A proline sits in a loop of this target, an acyltransferase from Micrococcales, offering its nonpolar ring beside short strands rich in valine, threonine and serine. Acidic side chains lie around this patch, where a nanobody is modelled to dock.

The target: MVLTVGDRSKIHQRVSFSHSDDRPITIGDGANFYRGTEMLGPVTIGNNVFINRDAYIRPNTSIGDGVRIGPFVRLISDTHEVGPPSRRAGKSRFDPIVIGAGTWIGASVTVLGGVTIGEGCIIAAGAMVTKDVPDNTLYGGVPARFIRDLPIDDRSGGSSRAASKEPADTAS

The starting nanobody: EVQLVESGGGLVQAGGSLRLSCAASGSTSRIFRIGWYRQAPGKQRVVVASIYPFNVIKYSNSVKGRFTISRDNAKNTVYLQMNSLKPEDTAVYYCWLRGYSGRDYWGQGTQVTVSS

Predicted structure:
């Protein structure tokens, strides 16, 4: 039964891991997962990932370093092929989900299977993400749409460090 | 520590093909993302192709359909097959790896030059 949790990680009460030798869950260092969050392996999670309460994470999900996930987020990799009229939910499958490093997922966001959210993204609270999100972009809405590009420069090119400051509503 | 060594670069005419190889060696076994970046003269280093866990493969729009990334886990080697090469593909190509330690590892780069 393979569950690996890195050093200095804090896993709060009522966080549930469903794992096996064939469906491992691997979590890096410095994780902080709040109550009610559930995940079913296989799942791979990087370092310094924060997951607020009651997240639901389905198999074949990978989460990069420094990702922050708001409460009630749903990463739903599992789906069905479209079946006949008598039973529309046909053959089950898992379409992988990727959340790139540094991305901030707002409260109550749903991400569907097969979606890759890039690095350094922001997904506005309540969004339904059905398609890939490019690096360093803000998406929101149902279905989620592009809102704007986000700053990508830090101090190396004379840019401000505004990209390191999160919006005021990040206290989830 | 991880060491990355690229090979396979060179000069090729437009429309031609090259295959890049990246051999990885060293102590880390946990890899979150491995792939290829390139840096054209006077430009920033940008992603070309990546492999994520669960065999998720992504390409930049400029190379999609022309380049294929693959890996051979037994040899700890990642490949980039580059077909239908264009002059704008001229760059130094870097093998790149991000482990779960949050640390990036870069090869030294291999020059690809596409002449018209």
């Amino acid at each position: 039964m393979v569950l690996t949790v890195g050093d200095r990680s804090k896993i709060h009460q009522r966080v549930s891991f469903s794992h096996s030798d064939d469906r491992p869950i691997t979590i890096g260092d410095g994780a902080n997962f709040y109550r009610g969050t559930e995940m079913l392996g296989p799942v791979t999670i990087g370092n310094n990932v924060f997951i607020n309460r009651d997240a639901y994470i389905r198999p074949n999900t990978s989460i990069g370093d420094g990702v922050r996930i708001g409460p009630f987020v749903r990463l739903i990799s599992d789906t069905h092929e479209v079946g006949p009229p008598s039973r529309r939910a046909g053959k089950s499958r898992f379409d992988p989900i990727v959340i790139g490093a540094g991305t901030w997922i707002g409260a109550s966001v749903t991400v569907l299977g097969g979606v890759t959210i890039g690095e350094g993204c922001i997904i506005a609270a309540g969004a339904m993400v059905t398609k890939d999100v490019p690096d360093n972009t803000l998406y929101g809405g149902v279905p989620a749409r592009f809102i704007r590009d986000l700053p990508i420069d830090d101090r190396s090119g004379g840019s401000s460090r505004a990209a390191s400051k999160e919006p005021a509503d990040t206290a989830s | 520590e991880v060491q990355l060594v690229e090979s396979g670069g060179g000069l090729v005419q437009a429309g031609g093909s090259l295959r890049l190889s990246c051999a990885a060696s060293g102590s880390t076994s946990r890899i979150f993302r491995i792939g290829w970046y390139r840096q054209a003269p006077g430009k920033q280093r940008v992603v070309v192709a990546s492999i994520y866990p669960f065999n998720v493969i992504k390409y930049s729009n400029s190379v999609k359909g022309r380049f294929t990334i693959s890996r051979d886990n037994a040899k700890n080697t990642v490949y980039l097959q580059m077909n239908s090469l264009k002059p704008e593909d001229t760059a130094v190509y870097y093998c790149w790896l991000r482990g779960y330690s949050g640390r990036d590892y870069w090869g030294q780069g291999t020059q690809v030059t596409v002449s018209s």

All structures here are predictions, and every verdict on binding is computed from them, not measured. Numbering is sequential along each chain, not an antibody scheme. The proline is the target's Pro96. Edits are always to the nanobody, and each variant is compared with the parent, the best design so far.

What happens with F54W in CDR2 and Y100G in CDR3? The modelled interface deteriorates sharply. The binder's Phe54 lies against the target's Pro42, Val43, Thr44, Asn60, Thr61, Ser62 and Pro96, and tryptophan keeps all but Thr44 and Ser62. Glycine gives up the tyrosine's hydrogen bond to Thr44 and its packing along Thr44 to Gly46. Either edit could be responsible.

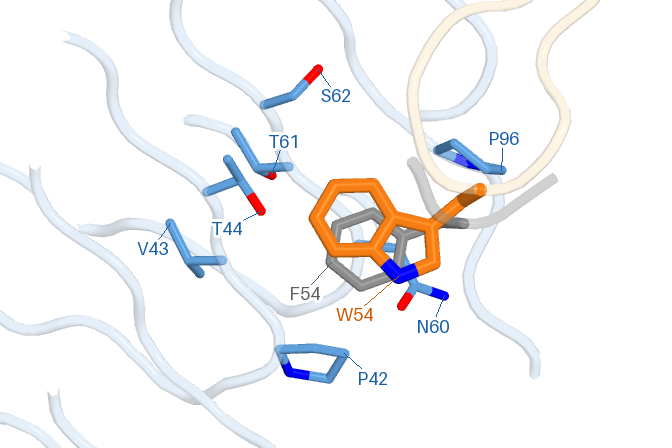
F54W near Pro42, Thr44, Ser62 and Pro96, with the old side chain gray, the new one orange and target residues blue. Dashes in these pictures mark polar contacts in a single prediction; only those that persist from model to model count as bonds in the text.

How does R33P in CDR1 fare? It ranks far worse. The arginine forms a salt bridge with the target's Glu119, while the proline variant has no reliable docked position. Proline removes both the charge and a backbone NH, so the cause could be the lost bridge or a distorted backbone.

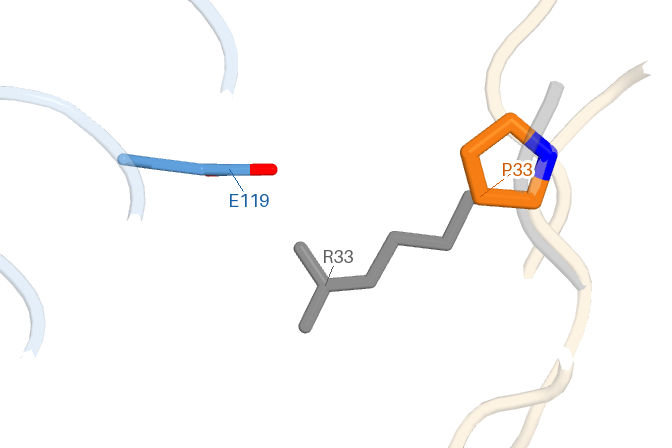
R33P near the target's Glu119, laid onto the parent's pose.

What does F54T do? This variant is inferior by the score. Threonine only grazes the target's Asn60 and Ser62, and is probably too short to cover the patch beneath the phenyl ring.

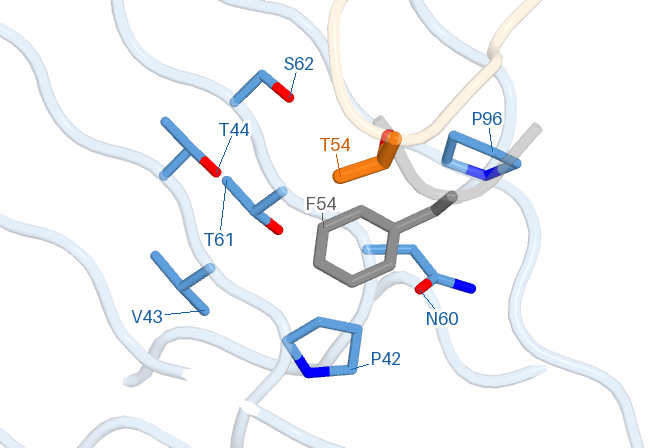
F54T beside the target's Asn60, Ser62 and Pro96.

And F54Q, with its longer polar side chain? It too ranks worse. Glutamine retains only the target's Asn60 and Pro96, and the nanobody shifts. New contacts from CDR3 apparently cannot make up for the missing ring.

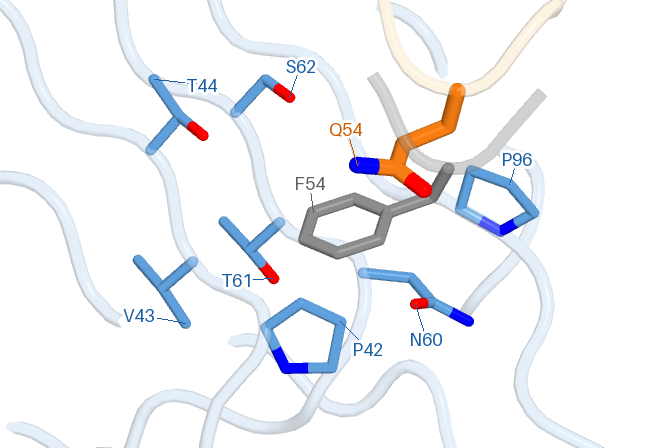
F54Q with the target's Pro42, Asn60 and Pro96.

What comes of Y52A and V56L in CDR2, with R98V in CDR3? The combination is predicted to be very damaging. In the parent, Tyr52 and Val56 rest on the target's Val98, Val56 also meets Pro96, and the binder's Arg98 pairs with Glu119. The variant cannot be placed with confidence, and the three edits cannot be judged separately.

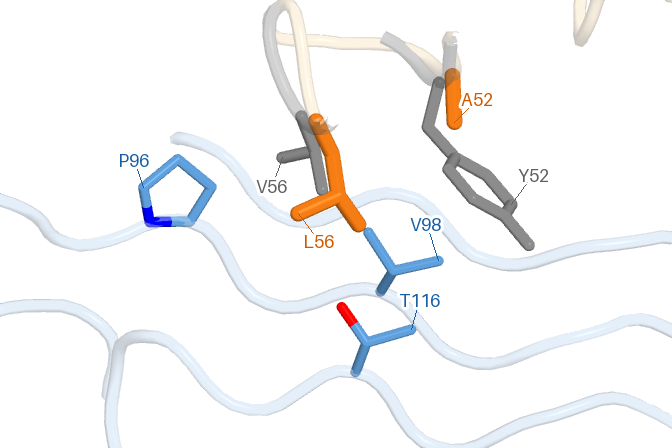
V56L and Y52A, laid onto the parent's pose, near the target's Pro96, Val98 and Thr116.

What about one edit in each CDR, namely R30G, P53L and G99R? The result is far inferior by the score. The parent's Arg30 leans on the target's Thr26, Pro53 meets Ser62, and Gly99 brushes Asp65. Again no dependable pose emerges. Each edit adds or removes a glycine or proline, so altered loop shapes are a plausible cause.

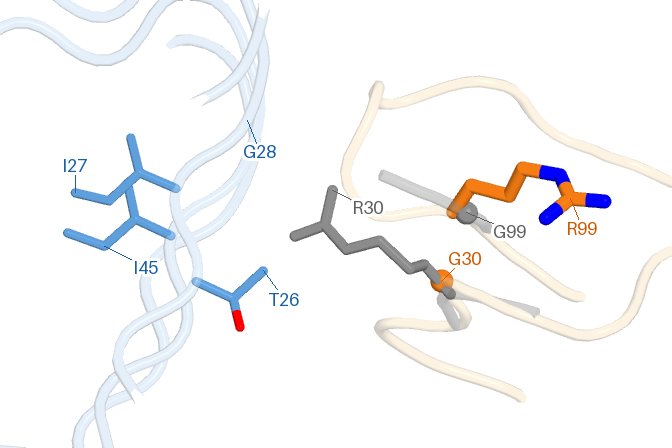
R30G and G99R, laid onto the parent's pose, with the target's Thr26, Gly28 and Ile45.

Where do Y52L in CDR2 and D104S in CDR3 lead? The modelled interface improves, and this variant becomes the parent. Leucine keeps the contact with the target's Val98 and adds Thr116, while position 104 has no lasting contact in either form. The binder's Arg30 trades Thr26 for a salt bridge with Asp65, and Pro53 reaches the target's Val98. Leucine may fit more snugly, and losing an aspartate may suit an acidic site, but neither edit is tested alone.

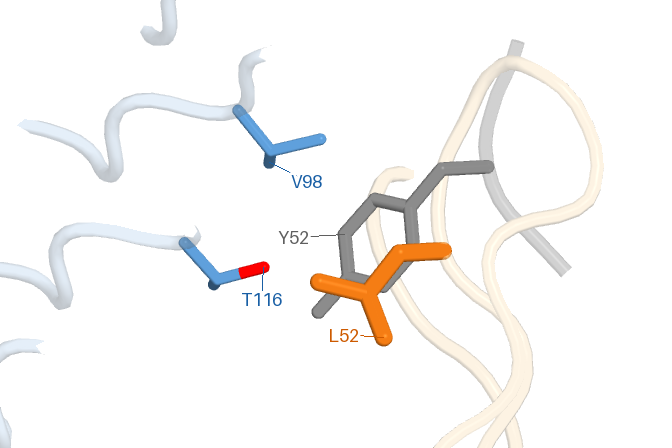
Y52L beside the target's Val98 and Thr116.

How does this parent respond to P53T in CDR2? The variant ranks worse. Threonine gains a hydrogen bond to the target's Ser62 but loses Val98, and the binder's Tyr100 loses its own hydrogen bond to Ser62. The edit seems to swap one polar partner for another while sacrificing nonpolar packing.

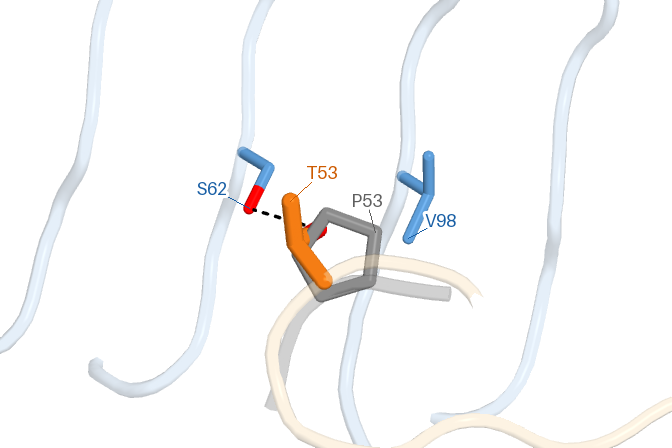
P53T with the target's Ser62 and Val98.

What follows from R98K, which keeps the positive charge? It is predicted to be advantageous and is carried forward. Arginine forms salt bridges with the target's Glu119, Asp135 and Glu166, and lysine keeps just the two glutamates. The contacts do not explain the gain.

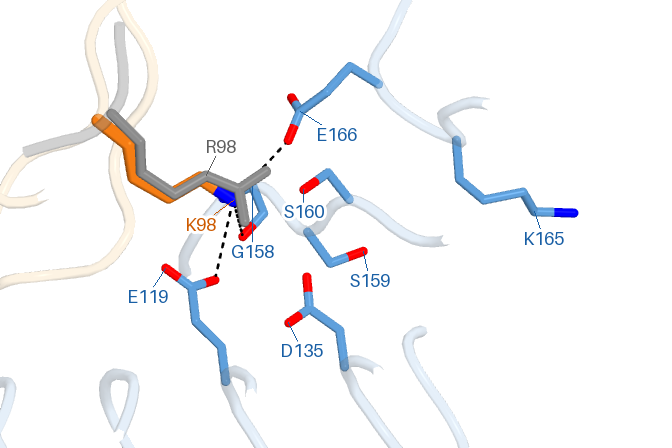
R98K near the target's Glu119, Asp135 and Glu166.

What is the effect of R33G, N55D and G99K, spread over the three CDRs? The variant is superior by the score and becomes the parent. None of these positions holds a steady contact just before or after, so Arg33 has already left its early salt bridge. The nanobody shifts, its Lys58 gains a hydrogen bond to the target's Thr116, and its Leu52 leaves the target's Val98. The benefit appears indirect and cannot be assigned to one edit.

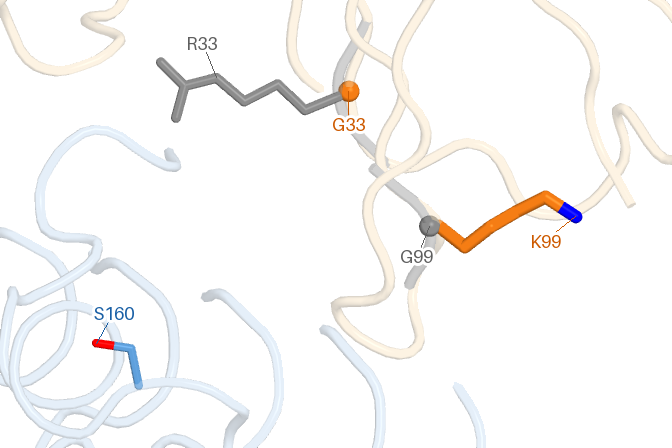
R33G and G99K, with the target's Ser160.

How do F32Q in CDR1, with Y100N and G102Y in CDR3, compare? They rank far worse. The binder's Phe32 now covers the target's Val98 and Ile99, which glutamine exchanges for a hydrogen bond to Asp65. Tyr100 lies along the target's Thr44, Ile63 and Gly64, hydrogen bonds to Ser62 and pairs backbones with Asp65, whereas asparagine merely skims Asp65. The new Tyr102 finds no stable partner. Losing two packed rings is the likely cost.

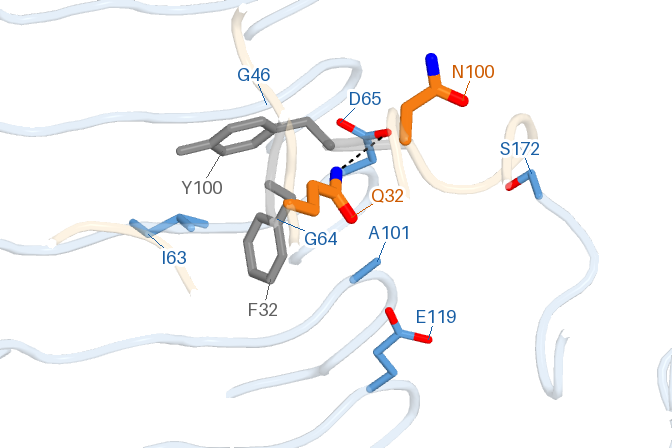
Y100N and F32Q near the target's Ile63, Gly64 and Asp65.

What do V56S in CDR2 and S101H in CDR3 bring? The modelled interface deteriorates greatly. Serine still touches the target's Pro96, and histidine adds hydrogen bonds to Asn47 and Asp65, where Ser101 made only glancing contact. But the pose moves, breaking the binder's Arg30 bridge to Asp65 and its Lys58 bond to Thr116. The new bonds may come at the expense of established ones.

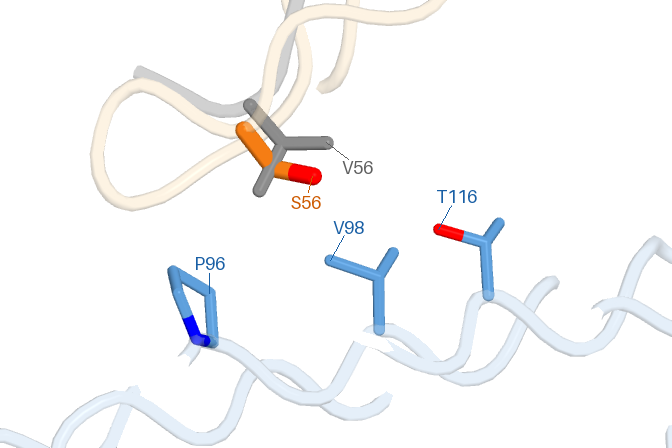
V56S near the target's Pro96, Val98 and Thr116.

What if F54L is paired with K98R? The pair is inferior by the score. Leucine keeps the target's Asn60, Thr61 and Pro96 but loses Pro42, Val43 and Ser62. Arginine regains Asp135 as the pose shifts. Since arginine ranked below lysine earlier, both edits may contribute.

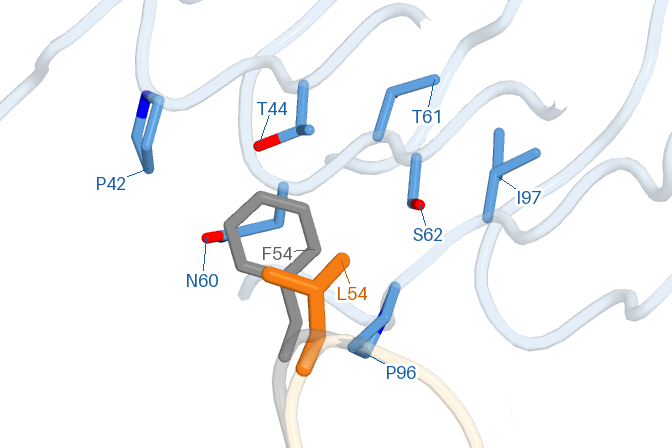
F54L with the target's Pro42, Asn60, Thr61 and Pro96.

How does F32I, another nonpolar swap, turn out? It is predicted to be severely damaging. Isoleucine touches the target's Val98 but no longer Ile99, and the binder's Phe54 loses Ser62. Nonpolar character alone seems insufficient here, and the ring's reach or flat shape probably matters.

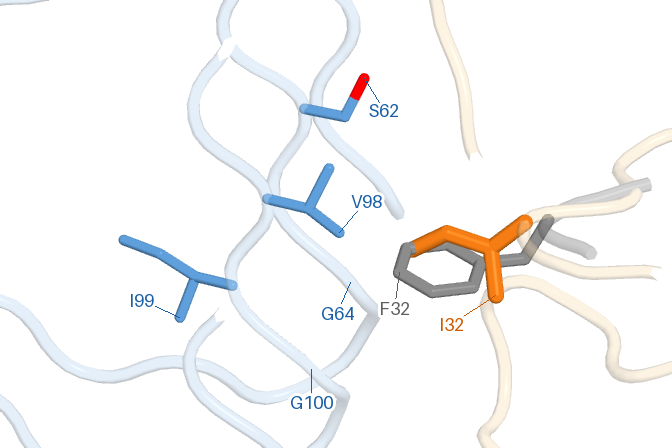
F32I near the target's Val98 and Ile99.

What does F54P yield? It ranks far worse. Of the patch under the phenylalanine, only the target's Pro96 stays in contact. The nanobody shifts and its Tyr100 loses the bond to Ser62. Proline covers little surface and may also reshape CDR2.

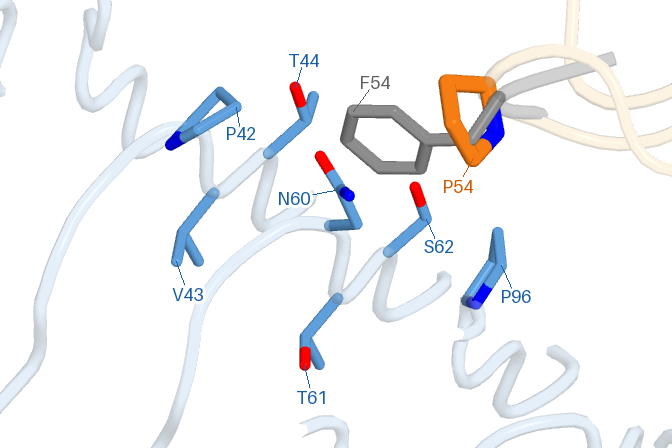
F54P with the target's Pro42, Ser62 and Pro96.

What of R30Y in CDR1 together with S101N in CDR3? The modelled interface deteriorates. Tyrosine meets the target's Thr26 and Thr44 and hydrogen bonds to the backbones of Gly28 and Ile45, but the Asp65 salt bridge is gone. Asparagine only brushes Asn47 and Asp65. In the shifted pose, the binder's Tyr100 slips off Ile63 and Gly64, which may outweigh the gains.

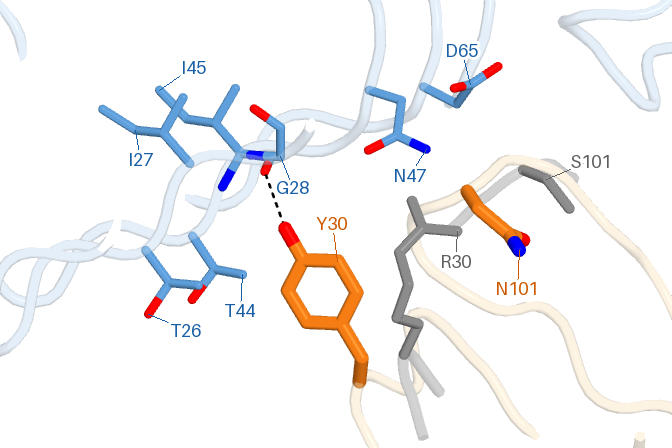
R30Y and S101N near the target's Thr26, Gly28, Ile45 and Asp65.

The best design overall carries R33G, Y52L, N55D, R98K, G99K and D104S. It is far superior to the start by the score, and its interface is predicted with confidence.

Its sequence: EVQLVESGGGLVQAGGSLRLSCAASGSTSRIFGIGWYRQAPGKQRVVVASILPFDVIKYSNSVKGRFTISRDNAKNTVYLQMNSLKPEDTAVYYCWLKKYSGRSYWGQGTQVTVSS

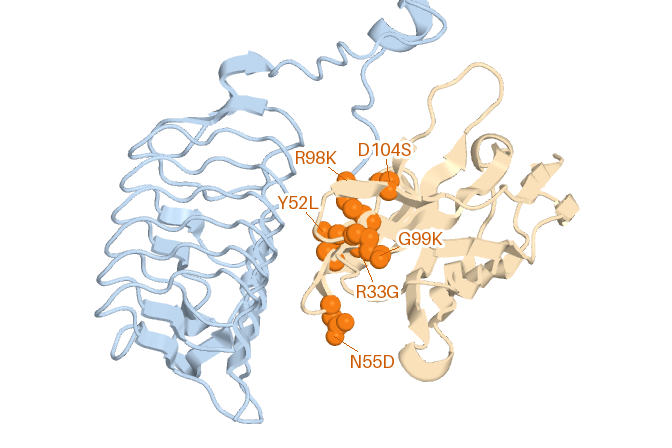
The final complex, with the target pale blue, the nanobody pale orange and side chains that differ from the start as orange spheres.

The predictions favor a binder that lays three aromatic rings on this target. Phe54 covers the patch from the target's Pro42 to Ser62 and Pro96, Phe32 lies on Val98 and Ile99, and Tyr100 follows Ile63 and Gly64 while hydrogen bonding to Ser62. Single edits support the two phenylalanines, while the case for the tyrosine rests on combined edits. The binder's Pro53 and Val56 fill in with compact nonpolar contacts.

Around this core, the models favor positive side chains facing the target's acids: Arg30 for Asp65, Lys58 for Asp132, and lysine over arginine at 98 for Glu119. They disfavor smaller or polar replacements for the rings, proline at 33 or 54, and new hydrogen bonds that displace existing packing.